# Changing a nanobody against an EVE domain-containing protein

Our target is an EVE domain-containing protein: MEYWLVKADPETDYSIDDLKRDKHTVWDGVHNFAAIGHIKRMNPGDFVYIYHSQKAKSIVGMAEVSGNPFENHDDPRPSWAVELTFVKKTRPVTLQDIKNEPICADWQLVRNSRLSVMPVPRSVNTWLEQQTAESD

Our starting nanobody, numbered sequentially along its chain, is: QVQLQESGGGLVQAGGSLRLSCVASGRTSNLYPMVWFRQAPGKERKFVAAILDESANYAESVKGRFTISRDNAKNTVHLQMNSLKPEDTAVYYCHSVDTGTLEKYWGKGTQVTVSS

The predicted pose of the binder on its target:
């Protein structure tokens, strides 16, 4: 079982509240080849942290991969998509919190600000589980 | 521990109706959301409907024909399936996740067969 992170701009694209409202969605619009490569490696049952980009810069929730990744032929650019089902909102874990944590220092979220889909290393996920265990 | 148990499947003619039930037992206080999936022979499991806080969403292929509802007193979720079509033939699974532990729960499934 793997853990992933996906980014979206909550103001112009898609928010955790939109995902909670919809319960299930197709996560699409991914064009970066590295990000597409990560989507293609997802399996049903994997968990996905939802990261709000732009002003918010925070992990804010979690979803479950609920279908096999597929090529999105409706997109005029090369793209892959995956179905996600809402699991929960979490208290925000900010990018600043993540940058201040030595365990996260080599994580792609810290090292590659342009990457919108990435794996979460096991050590990072152990820390994230602690940060998100408290309910709001 | 949580157990999900589906019931209500069977054989029905096209145009008919069935009502599926999923009963949740055990430590169910953190199960969220409640979701129906289906799997036709040789196909991948696909989303059908979900309910959360009395709000529902549906796959496009079933919208207007299926209704998901919740009876909190009985820890039961229902899927009312009207205007059934042969392509609705599948094993229907109830699914949820415990939001505290992230444990995943699946029922054993109930067979729905729609004859033409």
């Amino acid at each position: 079982m793997e853990y992933w992170l996906v980014k979206a701009d909550p103001e112009t694209d898609y928010s955790i509240d939109d995902l909670k409202r919809d319960k299930h969605t197709v996560w699409d619009g991914v064009h970066n080849f590295a990000a597409i490569g990560h989507i293609k490696r997802m399996n049903p049952g994997d968990f996905v942290y939802i990261y709000h980009s732009q002003k918010a810069k925070s992990i804010v929730g979690m979803a479950e991969v609920s279908g096999n990744p597929f090529e999105n032929h409706d997109d005029p650019r090369p793209s892959w998509a995956v179905e996600l089902t809402f699991v929960k909102k979490t208290r925000p874990v900010t990018l600043q919190d993540i940058k201040n944590e030595p365990i996260c220092a080599d994580w792609q979220l810290v090292r590659n600000s342009r990457l919108s889909v990435m794996p979460v290393p096991r050590s990072v996920n152990t820390w994230l589980e602690q940060q998100t265990a408290e309910s709001d | 521990q949580v157990q999900l148990q589906e019931s209500g499947g069977g054989l029905v003619q096209a145009g008919g109706s069935l009502r599926l039930s999923c009963v949740a037992s055990g430590r169910t206080s953190n199960l969220y959301p409640m979701v129906w999936f289906r799997q036709a022979p040789g196909k991948e499991r696909k989303f059908v409907a979900a309910i959360l806080d009395e709000s529902a969403n549906y796959a496009e292929s079933v919208k207007g024909r299926f209704t998901i509802s919740r009876d909190n007193a009985k820890n039961t979720v229902h899927l009312q399936m009207n205007s059934l079509k042969p392509e609705d033939t599948a094993v229907y699974y109830c699914h949820s996740v415990d939001t505290g532990t992230l444990e995943k729960y699946w029922g054993k499934g109930t067979q729905v067969t729609v004859s033409s």

Every structure and binding outcome here comes from computation, and none has been measured.

## A50H/D53G/T99V

We begin in the binder's loops. In CDR2, A50 rests against target K23, while D53 has no steady partner. In CDR3, T99 lies against target V87 and K88, with a backbone hydrogen bond to K88.

The modelled interaction gets much weaker, and the binder has no reliable placement. Histidine may crowd target K23, but we cannot separate that from the other changes. We keep the starting sequence as our working design.

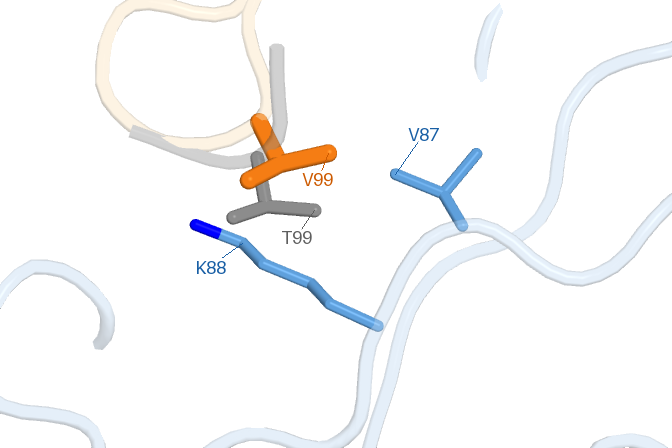
T99V beside target V87 and K88, with the old side chain gray, the new one orange and target residues blue. Only one of the repeated predictions is pictured each time, with dashes for its possible hydrogen bonds; some don't hold up in repeat predictions, and the text doesn't count them.

## A50W/L52D

Both positions face target K23, and binder L52 also reaches target K20 and F86.

This pair makes the modelled interaction far weaker, leaving no dependable pose. Aspartate might look attractive beside lysines, but it probably gives up leucine's nonpolar packing, and tryptophan may not fit where alanine sits.

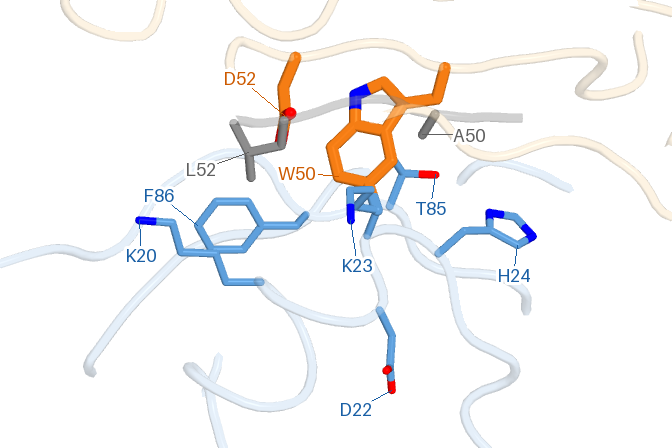
A50W/L52D with target K20, D22, K23, H24, T85 and F86.

## Y32N/D53E/K104P

Binder Y32, in CDR1, touches target F86, and binder D53 makes no lasting contact. In CDR3, K104 lies across target M1, G45, F47 and E64 and hydrogen-bonds to the G45 backbone.

We get a much weaker modelled interaction and no trustworthy new contacts. Proline is a plausible cause, since it restricts the backbone and has no side-chain donor for that bond.

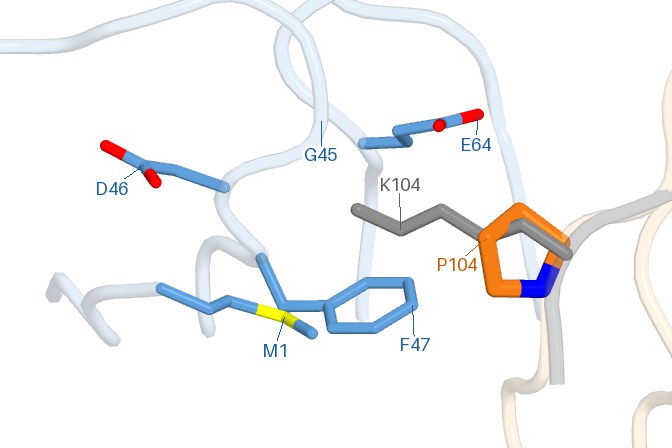
K104P laid onto the earlier design's pose, with target M1, G45, D46, F47 and E64.

## S55Y/A56T/K104P

In CDR2, S55 hydrogen-bonds to target K23 and A56 only grazes it. Binder K104 supplies the bond to target G45.

Again the modelled interaction weakens sharply, and the pose is uncertain. Proline is common to this design and the previous one, which adds to our suspicion, although replacing the small serine could also hurt.

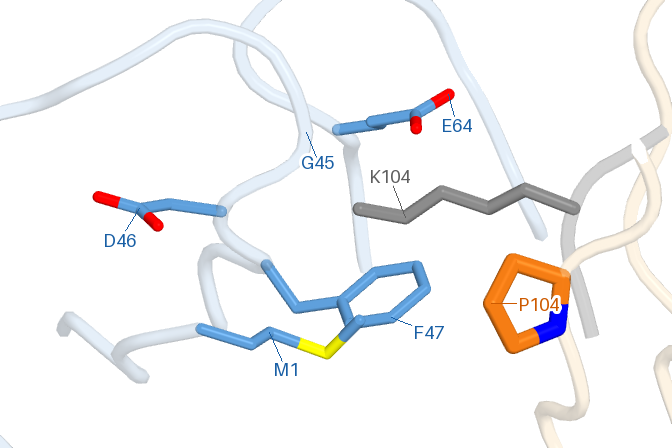
K104P among target M1, G45, D46, F47 and E64.

## I51Y/L102I

Binder I51, in CDR2, hardly meets target K23, whereas L102, in CDR3, sits on target F47 and M62.

The modelled interaction comes out far weaker, with no settled pose. Isoleucine branches closer to the backbone than leucine and may fit this nonpolar patch poorly. Alternatively, the tyrosine may disturb CDR2.

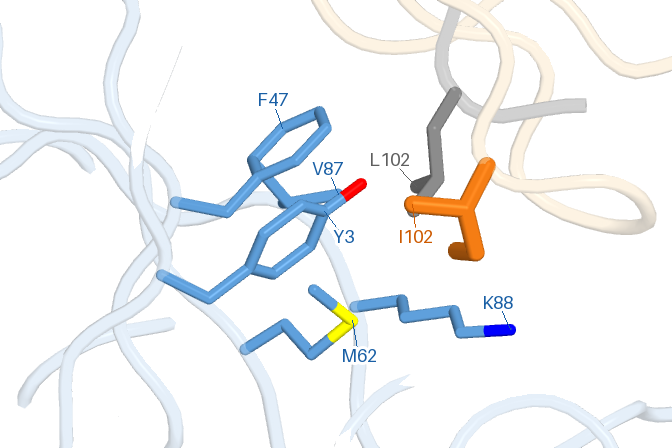
L102I with target Y3, F47, M62, V87 and K88.

## Y32K/A56T/K104H

Here we change the binder's tyrosine on target F86, its alanine near target K23 and its lysine bonded to target G45.

The modelled interaction gets stronger, and this becomes the working design. Binder H104 keeps the bond to the target's G45 backbone, lies against G45, F47 and E64, and adds a hydrogen bond to E64. Binder K32 only brushes target V87, and binder T56 remains marginal. The added bond may help, though no change is isolated. An aromatic ring at binder position 32 appears dispensable.

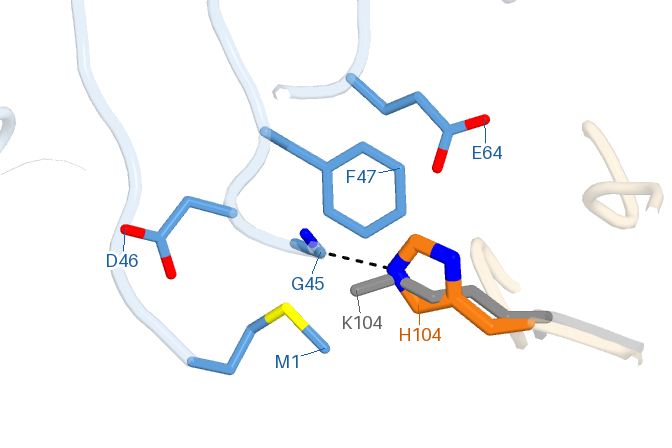
K104H beside target M1, G45, D46, F47 and E64.

## A50D/T99R

We return to binder A50, against target K23, and binder T99, against target V87 and K88.

With these charges added, the modelled interaction becomes much weaker and the binder cannot be placed reliably. Arginine may be repelled by target K88. Aspartate could in principle pair with target K23, but may suit a close packing site poorly.

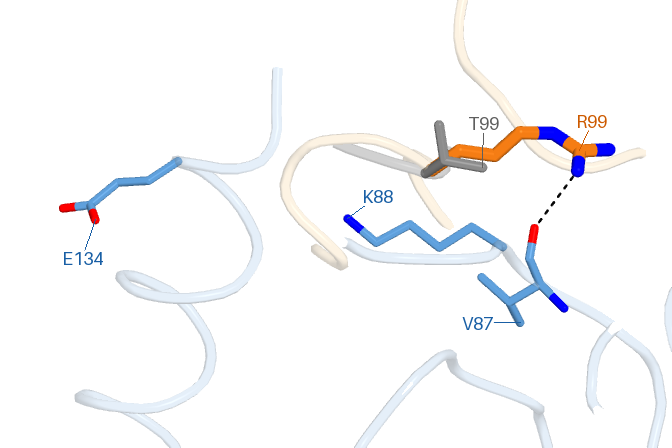
T99R with target V87, K88 and E134.

## T56E/T99V/L102E

Binder T56 skims target K23. In CDR3, T99 meets target V87 and K88, and L102 covers target F47 and M62.

The result is a far weaker modelled interaction, without a credible pose. A charge on that nonpolar patch is likely to be costly, although T99V has also appeared in an earlier large loss.

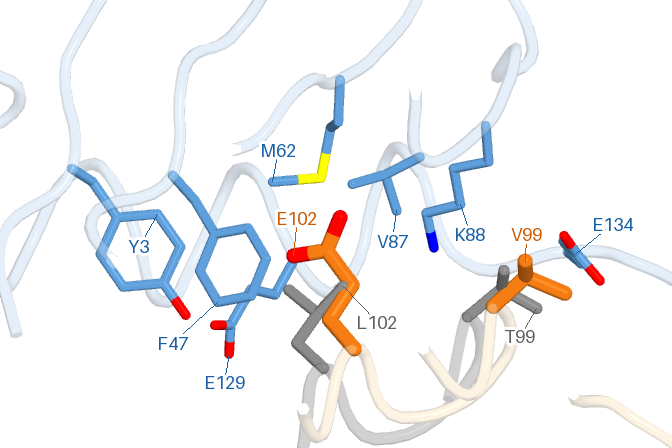
L102E and T99V laid onto the earlier design's pose, with target Y3, F47, M62, V87, K88, E129 and E134.

## L52Y/N57R/H95N

In CDR2, L52 touches target K20, K23 and F86, and N57 rests on target D22 and hydrogen-bonds to its backbone. In CDR3, H95 touches and hydrogen-bonds to target E64.

The modelled interaction weakens greatly, and we have no dependable pose to inspect. Disturbing packing and hydrogen bonds in both loops at once may be too much.

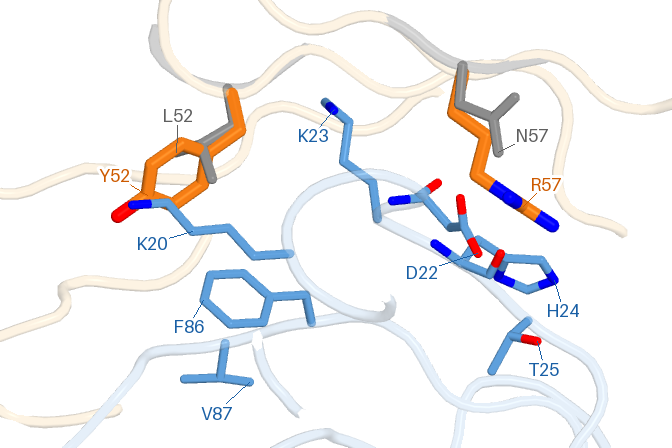
L52Y and N57R laid onto the earlier design's pose, with target K20, D22, K23, H24, T25, F86 and V87.

## G100R/H104K

Binder G100, in CDR3, has no regular partner. Binder H104, hydrogen-bonded to target G45 and E64, goes back to lysine.

This gives a stronger modelled interaction, so we carry both changes forward. R100 forms salt bridges with target E134 and D136. K104 keeps the packing and the bond to target G45 but lacks the bond to E64, which therefore seems optional at this position. The salt bridges are a tempting explanation, but this design cannot establish it.

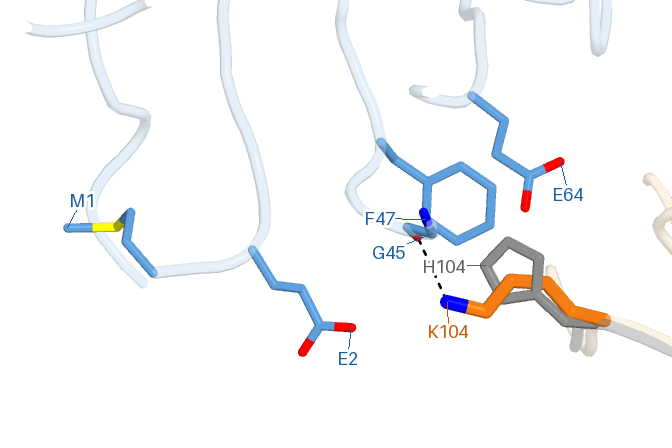
H104K with target M1, E2, G45, F47 and E64.

## I51S/R100L

Now we replace binder I51, on the fringe of target K23, and the arginine that pairs with target E134 and D136.

The modelled interaction is essentially unchanged, and the working design stays. S51 remains peripheral, and L100 finds no steady contact. So the salt bridges seem to matter little. The previous gain may instead reflect replacing a flexible glycine or restoring the lysine.

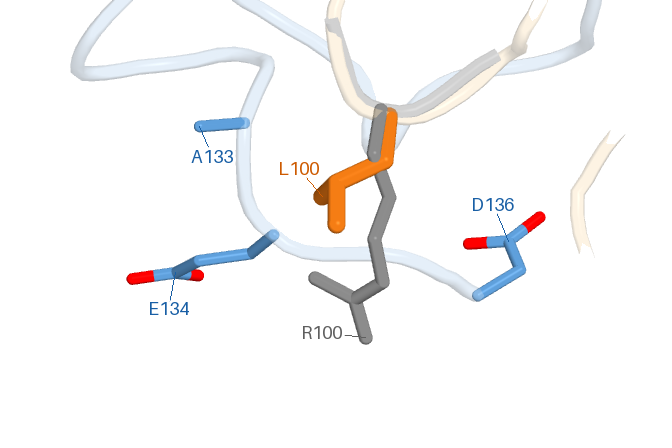
R100L near target A133, E134 and D136.

## A50S/R100S/L102T

Small polar residues replace binder A50 at target K23, binder R100 at target E134 and D136, and binder L102 at target F47 and M62.

Here the modelled interaction gets much weaker, and no convincing pose emerges. Since the arginine appears replaceable, suspicion falls mainly on the other changes. Threonine in particular offers less reach and less nonpolar surface than leucine.

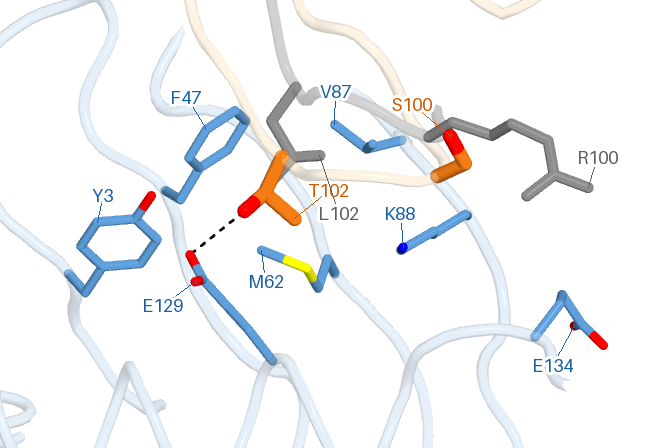
L102T and R100S with target Y3, F47, M62, V87, K88, E129 and E134.

## P33L/T56A

In the working design, CDR1 residue P33 leans on target F86, while binder T56 scarcely reaches target K23.

The modelled interaction strengthens, and we adopt both changes. L33 touches target K23 as well as F86, while A56 stays marginal, so leucine's wider reach is the likelier explanation. The gain comes even though binder L52 loses contact with target K23 and binder R100 loses its salt bridges.

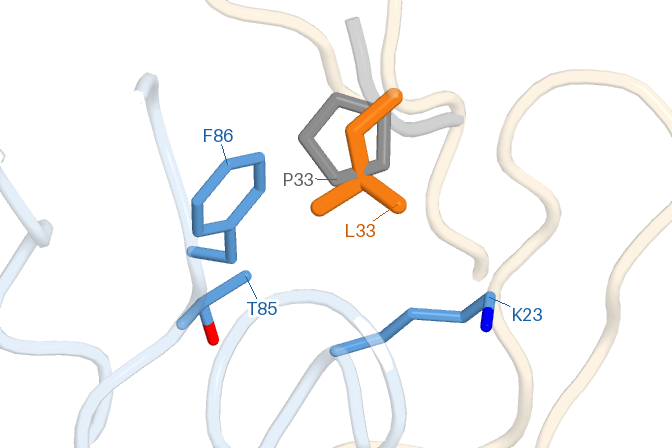
P33L beside target K23, T85 and F86.

## L33Q/A56T

We next change that leucine, which spans target K23 and F86, along with binder A56 at the edge of K23.

The modelled interaction holds about level, so we keep L33 and A56. Q33 touches the same residues as leucine and hydrogen-bonds to the backbone of target F86, while binder V97 gains contact with target V87. Reach may matter more at position 33 than being strictly nonpolar.

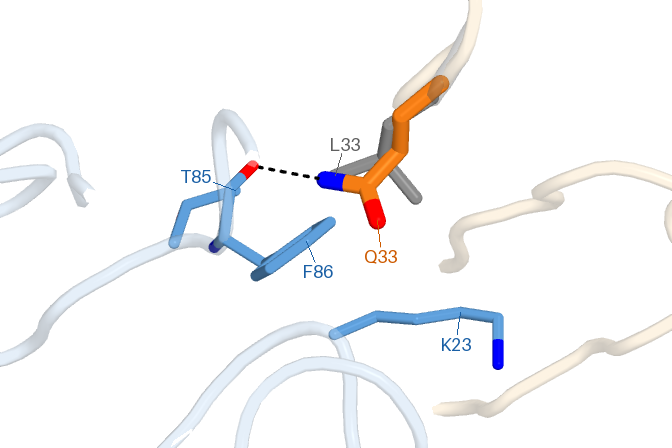
L33Q with target K23, T85 and F86.

## L52E/N57L

Binder L52 now rests on target K20 and F86, and binder N57 still bonds to the backbone of target D22.

The modelled interaction gets far weaker. E52 makes a salt bridge with target K20 but no longer covers F86. L57 touches target D22 and K23 but cannot make the hydrogen bond. The new contacts apparently fail to repay those lost, though we cannot say which change costs more.

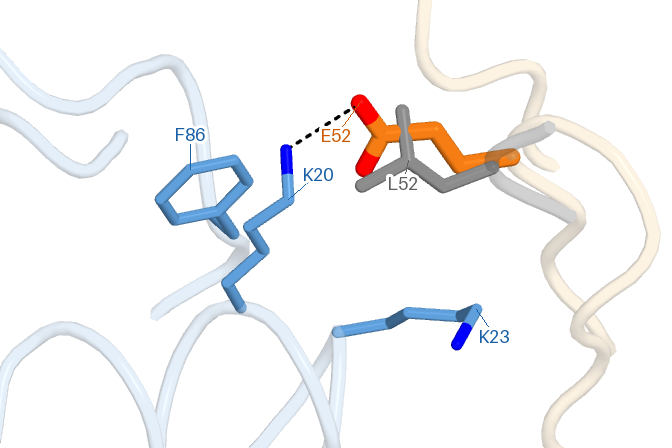
L52E with target K20, K23 and F86.

## L33A/K104L

Binder L33 contacts target K23 and F86. Binder K104 lies against target G45 and F47 and bonds to the G45 backbone.

These changes leave the modelled interaction weaker, and we keep neither. A33 has no steady contact, and L104 packs against target G45, F47 and E64 without the hydrogen bond. Either loss could explain the result, despite binder L52 regaining target K23 and binder H95 settling against target E64.

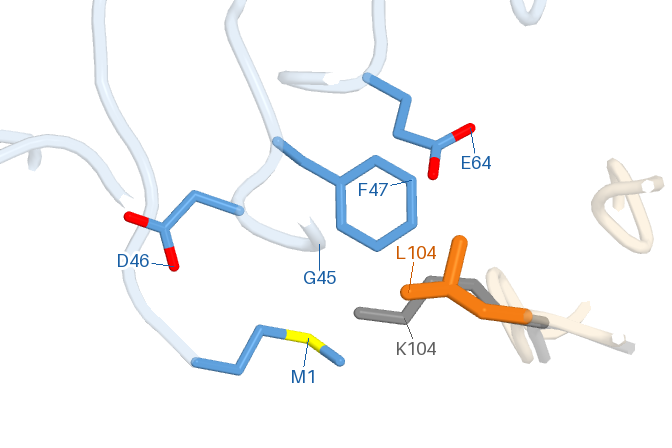
K104L among target M1, G45, D46, F47 and E64.

## Y32K/P33L/G100R, taken together

The best design overall comes from the P33L/T56A step and differs from the start by Y32K/P33L/G100R. Its modelled interaction is far stronger than the starting one, and its interface is predicted with confidence.

Its sequence is: QVQLQESGGGLVQAGGSLRLSCVASGRTSNLKLMVWFRQAPGKERKFVAAILDESANYAESVKGRFTISRDNAKNTVHLQMNSLKPEDTAVYYCHSVDTRTLEKYWGKGTQVTVSS

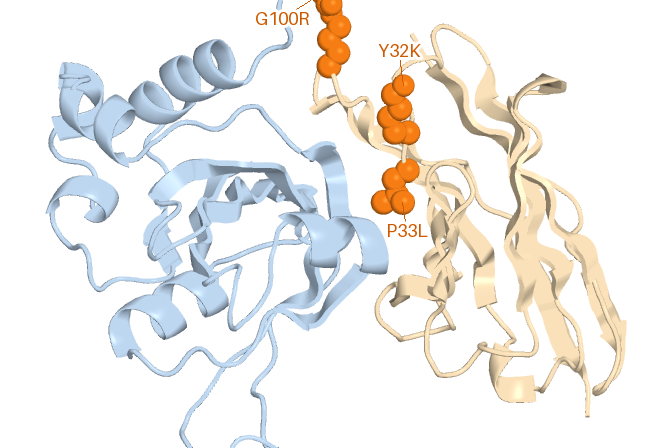
The whole final complex, with the target pale blue, the binder pale orange and the side chains that differ from the start as orange spheres.

So what does this target want? Around target K20, K23 and F86, the predictions favor a small A50, a nonpolar L52 and a side chain with reach at binder position 33, either leucine or glutamine. Beside them, binder S55 and N57 supply hydrogen bonds to target K23 and the D22 backbone.

In CDR3, the predictions favor nonpolar V97 and L102 on target F47, with the leucine also covering M62. They keep binder H95 bonded to target E64, binder T99 against target K88, and a lysine or histidine at 104 to donate a hydrogen bond to target G45. From the binder's framework, F37, E44, K46 and F47 meet target S66, N68, E83 and H24 respectively, though no design tests them.

Binder positions 32, 56 and 100 allow some variety. The predictions disfavor designs that put proline at 104 or replace A50, L52, N57, T99 or L102, with the caution that these changes always come alongside others. On the whole, they favor preserving close packing and hydrogen bonds to the target's backbone over trading them for a salt bridge.